# Reading a Minibinder Interface, One Replacement at a Time

The target is an SseB protein N-terminal domain-containing protein, known from a marine sediment metagenome. The binder is a 75-residue minibinder built from helices. Every structure and every outcome below is computed by a model; none is a laboratory measurement.

Target sequence: MFSDAPELSKEDKINILSGFLPDPKHLLTITPATGFYAKFKDKQEKEVYIPLVAWAFLKNGDMYPLLYKHDNRSHFIAFAIDGFMAIVHVDDLPDEEEEEEYKTK

Starting binder sequence: SEEVFRELAEELYNLMSENKDPKVKERLRIAFKTLLNSSKKYRREFFDYIENLAKKKGDKEILEFLEEIKKEFFN

Computed backbone of the complex, before any changes:
């Protein structure tokens, strides 16, 4: 039995897999993500941490961690980036790591 | 930072308690686990706060979910 929640279009689903938010009609709210980081592992097995700028909640119940990509002046869903491992809070980061910049695509 | 965690906990709880669609509820439950996994330092406080809200309102469905979470994350 299907829900009454709005269905994501095929295009919206493709966009999400590519790291883009769907049509704004699907957004429920955007909330602060201060203190949260996206953890990545590059091809050299080095860990990189990039700060989140927000959490996006969709009307269908999905929650997406957002990064800001300066090069594109756009928000990007963290788990769509190659090498994504996890979301980590700043107080749980290993050792005294300053923010590590995501320098590769 | 602790304040942002608390605000997320409240938003997530409200969403879980207000939605009647089981598919939406399941996605919100996954979001709850994502937040718990994000912080060893705050996961207990986050859980306790939500548990207290659910107990105050008598939300049996959320309390049942929290018992599963307790086993998974704290045992």
């Amino acid at each position: 039995m299907f829900s009454d929640a709005p269905e994501l279009s095929k295009e919206d689903k493709i966009n999400i897999l590519s790291g883009f938010l769907p049509d704004p009609k699907h957004l429920l709210t955007i909330t602060p993500a201060t203190g949260f980081y996206a953890k990545f592992k590059d091809k050299q097995e080095k860990e990189v941490y990039i700060p989140l700028v927000a959490w996006a909640f969709l009307k269908n119940g999905d929650m997406y961690p957002l990064l800001y990509k300066h090069d594109n002046r756009s928000h990007f869903i963290a788990f769509a980036i190659d090498g994504f491992m996890a979301i980590v809070h700043v107080d749980d980061l290993p050792d005294e790591e300053e923010e590590e910049e995501y320098k590769t695509k | 930072s602790e304040e942002v965690f608390r605000e997320l906990a409240e938003e997530l709880y409200n969403l879980m308690s207000e939605n009647k669609d089981p598919k939406v509820k399941e996605r919100l439950r996954i979001a709850f686990k994502t937040l718990l996994n994000s912080s060893k330092k705050y996961r207990r406080e986050f859980f306790d706060y939500i548990e207290n809200l659910a107990k105050k309102k008598g939300d049996k469905e959320i309390l049942e979910f929290l018992e599963e979470i307790k086993k998974e994350f704290f045992n």

The starting design uses three regions. Helix 1 lays V4, F5, L8 and L15 over a largely greasy surface on the target: A33, F36, W55, F57, L28 and the ring of H89. Helix 2 runs past a polar loop and its neighbors. There, V24 rests on the target's N60, R27 forms a salt bridge with D62, and A31, T34 and L35 gather around M63. Farther along, S38 sits against F36 and I87 and pairs backbone to backbone with H89. Finally, S39 and the start of helix 3 meet two target acids, D91 and D92.

Each candidate below is judged against the incumbent, the best design so far. Try to guess each outcome from the chemistry before reading on.

## 1. L12I

L12 is in helix 1 of the binder, facing the target's F57 but making only slight contact with it. The replacement swaps leucine for isoleucine, an isomer with the same atoms in a different shape.

Swapping in L12I is predicted to leave a stronger binder of the target, so this candidate becomes the incumbent. In the model, I12 sits firmly against F57 and also reaches M63, while S39 gives up its packing on H89. As the two side chains are equal in size, the likely gain is one of shape: isoleucine branches closer to the backbone and seems to fill this spot better.

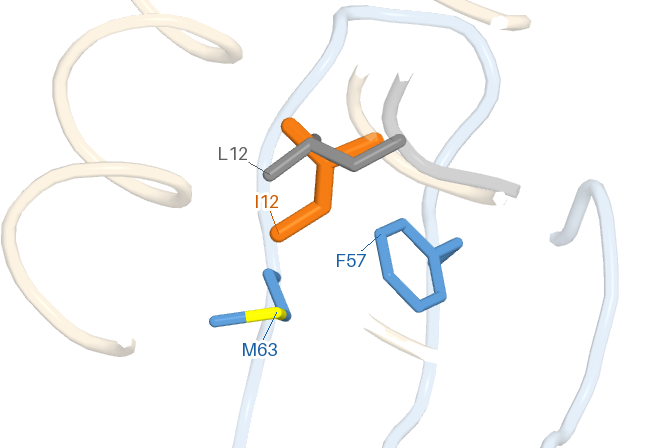
Close-up of L12I with the target's F57 and M63; the old side chain is gray, the new one orange and the target's residues blue. Each close-up shows one of several predicted models, with close polar atoms joined by dashes; the discussion ignores those that don't recur across predictions.

## 2. T34S

T34, in helix 2, packs against the target's M63. Serine keeps the hydroxyl group but drops the methyl group.

As a variant of the incumbent, T34S is predicted to be a much weaker binder of the target, and it is set aside. The model gives no dependable placement for S34, so its contacts cannot be read. A plausible reason is the missing methyl, which leaves less nonpolar surface to set against M63.

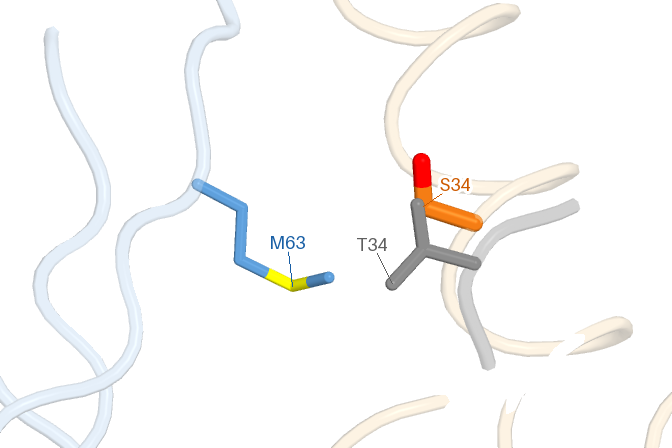
Close-up of T34S beside the target's M63.

## 3. L8M

L8 is a central residue of helix 1, touching three aromatic residues of the target: F36, W55 and F57. Methionine is also nonpolar, but longer and more flexible.

Model output for L8M: severely impaired binding to the target. The incumbent is unchanged. M8 still lies against W55 and F57 but no longer against F36, and S39 regains contact with H89. The lost packing on F36 probably matters, perhaps along with the cost of holding a floppy side chain in place.

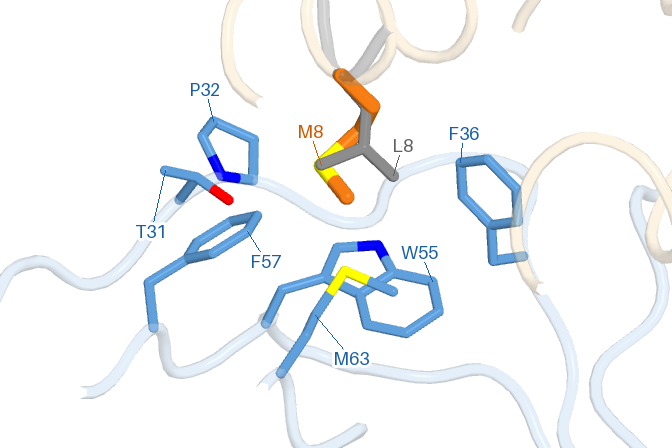
Close-up of L8M with the target's T31, P32, F36, W55, F57 and M63.

## 4. V24F

V24 opens helix 2's part of the interface, resting on the target's N60. Phenylalanine offers a much larger, aromatic surface.

With V24F swapped in, the design is predicted to be a weaker binder of the target, and the incumbent holds its place. Yet F24 touches more than V24 did, covering K59, N60 and G61. R27 also packs on D62, and L28 reaches F57. At the other end of the interface, the binder's S1 loses a backbone hydrogen bond to H89. The contact list alone does not explain the drop; one possibility is that the ring is too bulky for this polar loop.

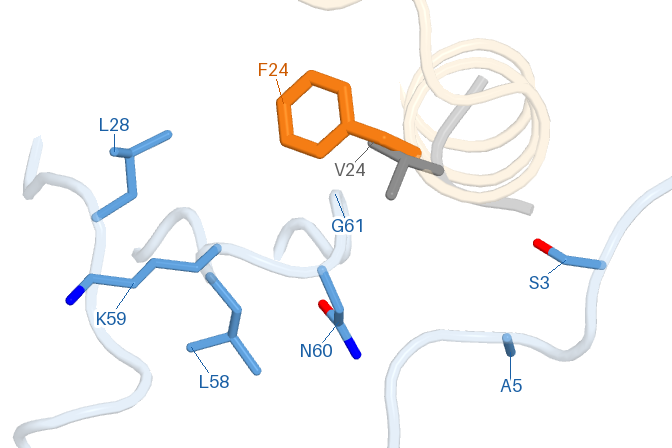
Close-up of V24F with the target's S3, A5, L28, L58, K59, N60 and G61.

## 5. R27T

R27, in helix 2, does several jobs at once. Its side chain hydrogen-bonds to the backbone of the target's N60, packs on N60 and G61, and forms a salt bridge with D62. Threonine is short and uncharged.

As a variant of the incumbent, R27T is predicted to bind the target far more weakly, and it is not carried forward. No trustworthy position emerges for T27. The simplest inference is that threonine cannot replace the positive charge that arginine sets against D62.

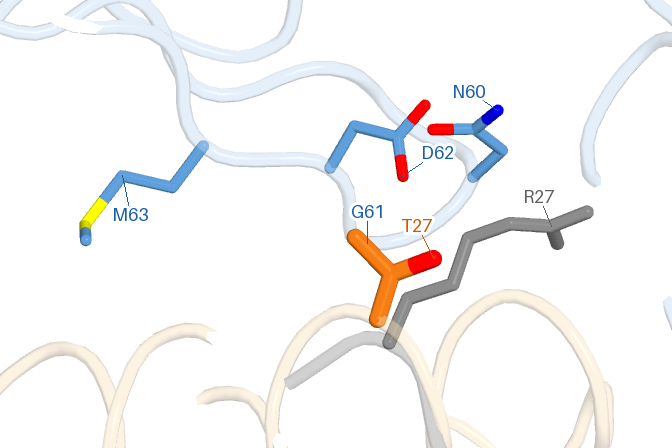
Close-up of R27T, with the variant laid onto the earlier design's pose, near the target's N60, G61, D62 and M63.

## 6. V4P and V24I

Two replacements arrive together. V4, near the start of helix 1, packs on the target's A33; V24, in helix 2, packs on N60. Proline takes the first position and isoleucine, slightly larger than valine, takes the second.

Model output for V4P with V24I: strongly impaired binding to the target. The incumbent survives. Neither new side chain is placed with any certainty. Proline restricts the backbone and often fits poorly within a helix, which may contribute, but this pair cannot show how the loss divides between the two positions.

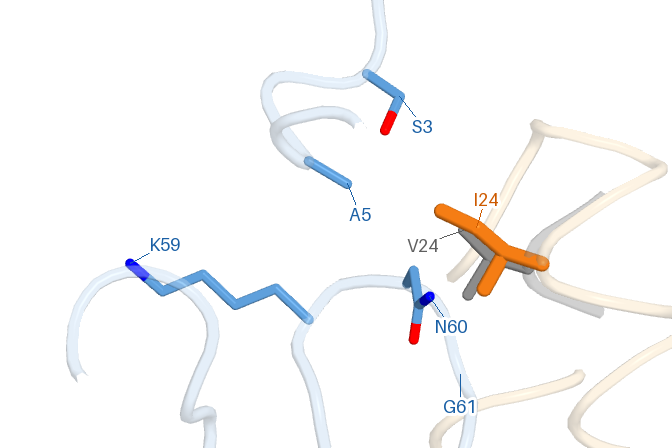
Close-up of V24I with the target's S3, A5, K59, N60 and G61.

## 7. K41Q

K41 is at the start of helix 3, where its backbone hydrogen-bonds to the target's D92. Glutamine is similar in length but carries no charge.

Swapping in K41Q is predicted to leave a far weaker binder of the target, so the incumbent stands. The model is unsure where Q41 goes. Since the recorded bond comes from the backbone, it does not by itself explain why the side chain matters. Losing a positive charge near D91 and D92 is a reasonable suspect.

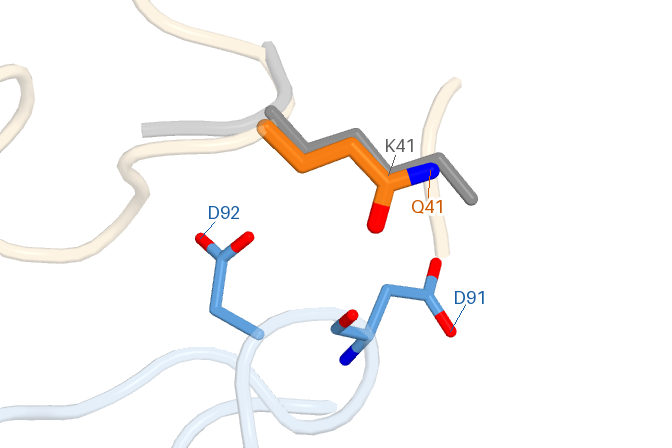
Close-up of K41Q with the target's D91 and D92.

## 8. E11K and S38G

Again there are two replacements. E11, in helix 1, packs on the target's F57. S38, in helix 2, packs on F36, I87 and V88 and shares a backbone-to-backbone hydrogen bond with H89. Lysine reverses the charge at position 11, while glycine removes the side chain at position 38.

As a variant of the incumbent, the double replacement is predicted to be a much weaker binder of the target, and it goes no further. Neither K11 nor G38 has a reliable modelled position. Glycine has no side chain to pack with and loosens a helix, so S38G may well do harm, but E11K could be responsible too.

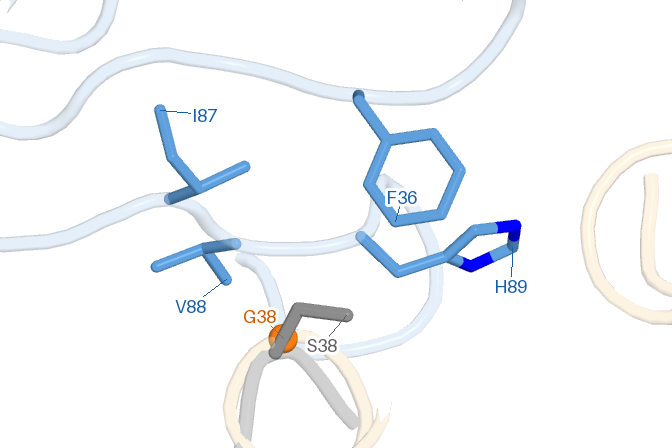
Close-up of S38G with the target's F36, I87, V88 and H89.

## 9. K40R

K40 neighbors K41 in helix 3, and its backbone also hydrogen-bonds to the target's D92. Arginine preserves the positive charge in a larger side chain.

Model output for K40R: impaired binding to the target. The incumbent remains in place. R40 keeps the same backbone hydrogen bond to D92, and no other contact change is seen. The contacts therefore leave this result unexplained.

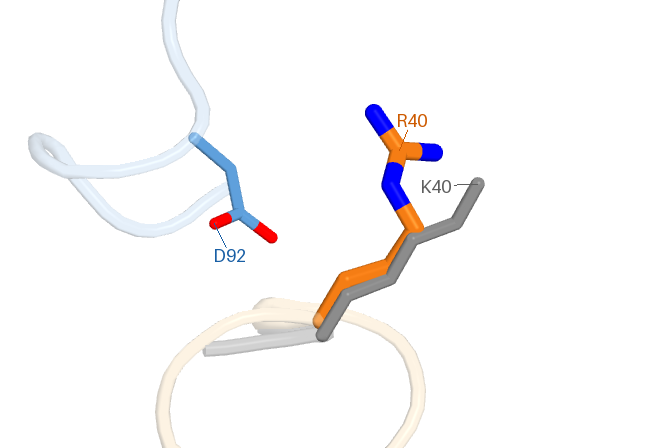
Close-up of K40R with the target's D92.

## 10. R27W

This candidate returns to R27, with its salt bridge to the target's D62, its side-chain hydrogen bond to the backbone of N60, and its packing on N60 and G61. Tryptophan is large and aromatic, with no charge.

Swapping in R27W is predicted to leave the design a far weaker binder of the target, and the incumbent is kept. W27 has no settled position in the model. Here the replacement is bulky where T27 was small, yet both lack arginine's positive charge, which fits the idea that D62 needs a charged partner.

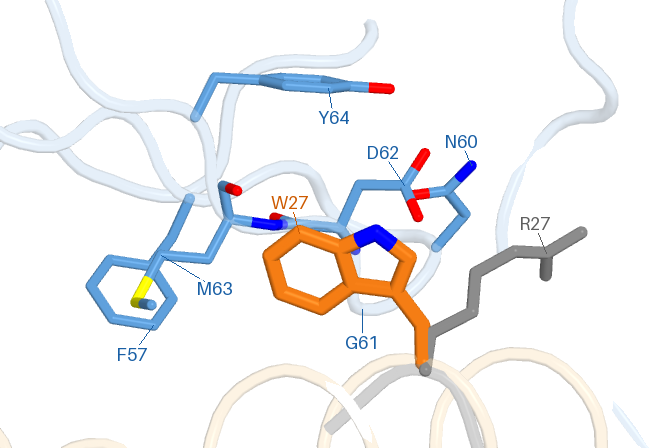
Close-up of R27W, with the variant laid onto the earlier design's pose, near the target's F57, N60, G61, D62, M63 and Y64.

## 11. K40E

K40 comes up once more, its backbone hydrogen-bonded to the target's D92. Glutamate turns the side chain's charge from positive to negative, close to an acid.

As a variant of the incumbent, K40E is predicted to be about as effective a binder of the target. With no gain to show, it does not displace the incumbent. E40 keeps the backbone bond to D92, although two negative charges now lie near each other. That should be unfavorable, so the even result suggests that side-chain charge at position 40 has little influence.

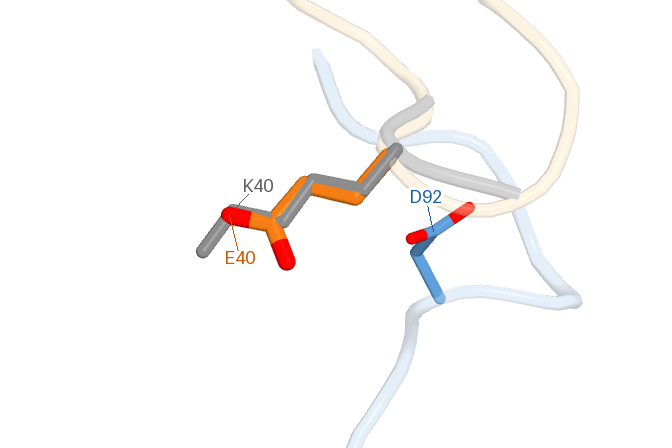
Close-up of K40E with the target's D92.

## 12. E2N

E2 lies in the loop before helix 1 and only grazes the target's H89. Asparagine is shorter, and polar but uncharged.

Model output for E2N: improved binding to the target. This candidate becomes the new incumbent, already carrying I12. N2 makes no lasting contact with the target, so the gain cannot be credited to a new interaction, and the contacts offer no clear reason for it.

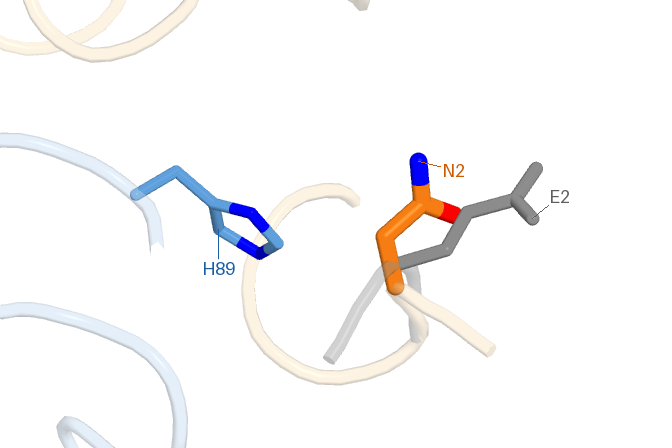
Close-up of E2N with the target's H89.

## 13. V4P

V4 packs on the target's A33 from near the start of helix 1. Proline now replaces it alone, on the updated incumbent.

Swapping in V4P is predicted to leave a weaker binder of the target, and the incumbent is retained. P4 moves its packing from A33 to T34, so contact is shifted rather than abolished. Proline's restricted backbone is the likely handicap in this helix.

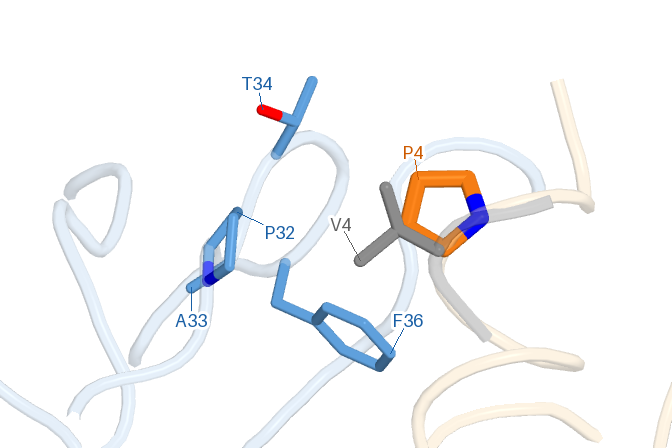
Close-up of V4P with the target's P32, A33, T34 and F36.

## 14. A31R

A31 is a small residue in helix 2, packed on the target's M63. Arginine brings a long, positively charged side chain.

As a variant of the incumbent, A31R is predicted to be a much weaker binder of the target, and it is dropped. The model cannot place R31 with confidence. A likely cause is size: a side chain this long is hard to fit where alanine sits close to M63.

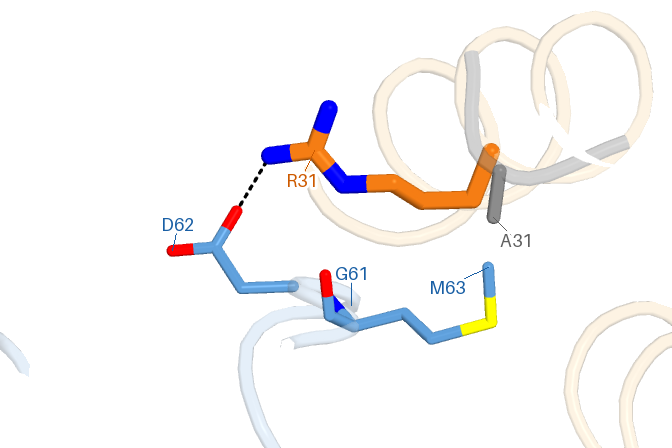
Close-up of A31R with the target's G61, D62 and M63.

## 15. F5H and L8I

Two replacements come as a pair in helix 1. F5 packs on the target's F36, and L8 packs on F36, W55 and F57. Histidine keeps an aromatic ring but makes it smaller and more polar; isoleucine keeps the size of leucine but changes its shape.

Model output for F5H with L8I: improved binding to the target. The pair is carried forward as the incumbent. H5 packs on both F36 and H89, while I8 keeps F36 and W55 but gives up F57. Around them, E11 now packs on T31 and F57, and T34 reaches W55. In exchange, S39 loses its hydrogen bond to D92 and Y42 its packing on H89. I8 holds on to F36, the contact M8 lost, which may help, but the pair does not reveal which replacement earns the gain.

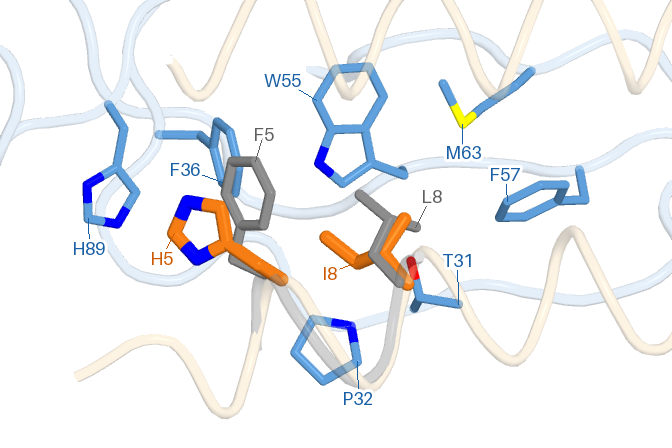
Close-up of F5H and L8I with the target's T31, P32, F36, W55, F57, M63 and H89.

## 16. Y42S

Y42, in helix 3, hydrogen-bonds to the target's D91 and packs against it. Serine keeps a hydroxyl group on a much smaller side chain, without the ring.

Swapping in Y42S is predicted to leave a weaker binder of the target, so the incumbent stays put. S42 has only a faint contact with D91. K41 partly compensates with a side-chain hydrogen bond to the backbone of D91, but E11 loses T31, I12 loses M63, and S38 loses its side-chain bond to the backbone of I87. The small serine probably cannot cover D91 as tyrosine does.

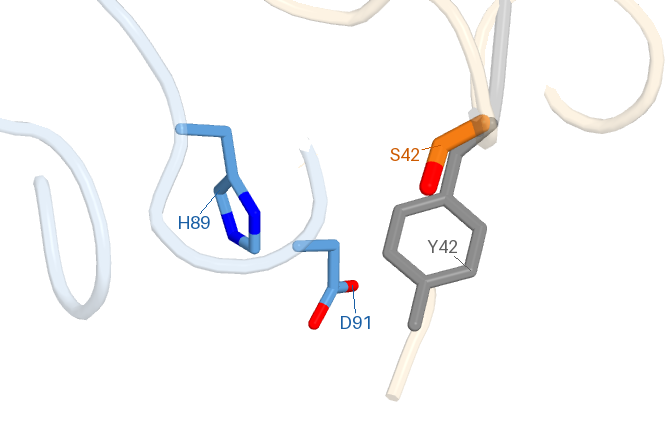
Close-up of Y42S with the target's H89 and D91.

## 17. V4P and A31G

V4 now makes only light contact with the target's P32, A33, T34 and F36, while A31 packs on M63. Proline and glycine replace them together.

As a variant of the incumbent, this double replacement is predicted to be a far weaker binder of the target, and it is rejected. P4 lightly touches T34 and F36, and G31 has little left against M63. K20 finds F2, but E11 loses T31, and both R27 and S38 lose side-chain hydrogen bonds, to the backbones of N60 and I87. Proline and glycine both tend to disturb helices, a fair explanation for the pair as a whole but not a way to divide the blame.

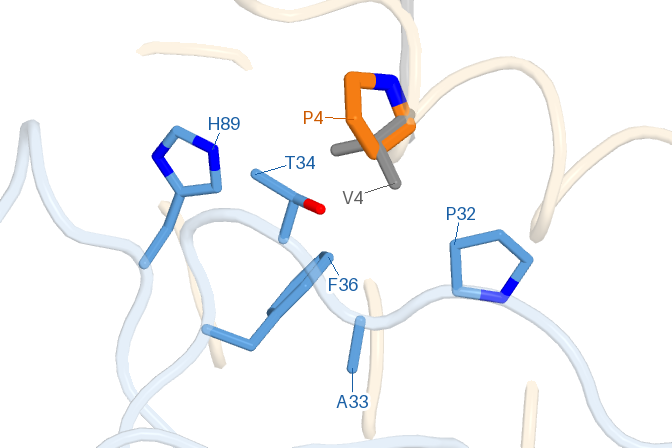
Close-up of V4P with the target's P32, A33, T34, F36 and H89.

## 18. S38G and K41R

S38 packs on the target's F36 and I87, hydrogen-bonds through its side chain to the backbone of I87, and pairs backbone to backbone with H89. K41 offers its backbone to D92. Glycine replaces the first, and arginine, still positively charged, the second.

Model output for S38G with K41R: heavily impaired binding to the target. The incumbent is untouched. Neither new residue has a clear modelled position. Glycine cannot make serine's side-chain hydrogen bond, a probable part of the loss, though the share due to K41R is unknown.

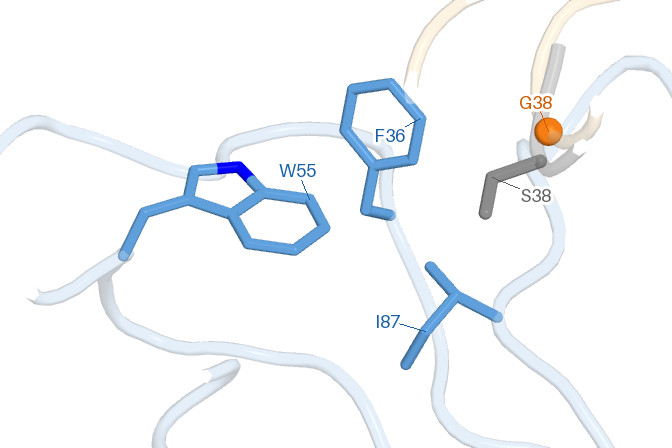
Close-up of S38G with the target's F36, W55 and I87.

## 19. V4P

Proline is tried alone at position 4 again, this time on the incumbent with H5 and I8. V4 still only brushes the target's P32, A33, T34 and F36.

Swapping in V4P is predicted to leave a much weaker binder of the target, and the incumbent is kept. P4 packs more closely than V4 did, on T34 and F36. I8 gains T31 and F57, and S39 recovers its hydrogen bond to D92. Against that, E11 loses T31, I12 loses M63 and T34 loses W55. Strain from proline in the helix remains the likeliest reason, as better local contact does not rescue the design.

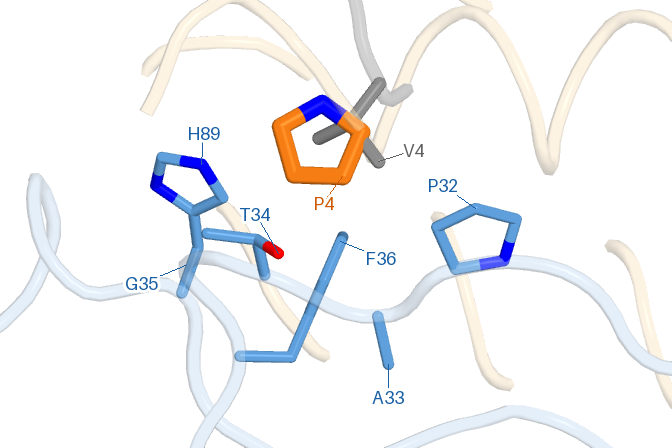
Close-up of V4P with the target's P32, A33, T34, G35, F36 and H89.

## The best design

The best design overall is the incumbent set by the F5H and L8I pair, which also carries L12I and E2N. It is predicted to bind far more strongly than the starting design, and the model is confident about its interface.

Final binder sequence: SNEVHREIAEEIYNLMSENKDPKVKERLRIAFKTLLNSSKKYRREFFDYIENLAKKKGDKEILEFLEEIKKEFFN

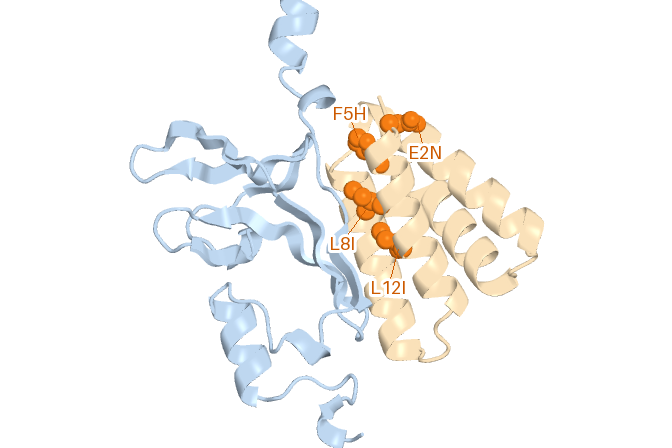
The whole final complex, with the target in pale blue, the binder in pale orange, and the side chains that differ from the start as orange spheres.

## What this target wants from a binder

Along helix 1, the predictions favor compact nonpolar side chains facing the target's F36, W55, F57 and M63. Isoleucine does well at position 12, and at position 8 it belongs to a successful pair, whereas methionine at 8 is costly. Histidine at position 5 can pack on F36 and H89, though its own share of the gain is unproven. Proline at position 4 is best avoided: it loses alone on two different incumbents and in both pairs that contain it.

In helix 2, the predictions favor arginine at position 27, facing D62 and N60; neither a small nor a bulky uncharged replacement is tolerated. Near M63, they favor keeping threonine at 34 and small alanine at 31, where arginine fares badly. Glycine at 31 is tested only beside V4P, so its own effect is open. Valine at 24 is preferred to phenylalanine, while isoleucine there is never tested alone. Serine at 38 bonds and packs well, and glycine there looks unwise, though both tests include a second replacement.

Where helix 3 meets D91 and D92, the predictions favor tyrosine at 42 and lysine rather than glutamine at 41. Arginine at 41 remains unresolved. Position 40 follows no simple charge rule, since glutamate is neutral in effect and arginine is worse.

The broader lesson is that more contact does not guarantee a better prediction: F24 touches more of the target and still loses, while N2 touches almost nothing and wins. Matching shape, charge and helix-friendliness to each position is a better guide than adding bulk.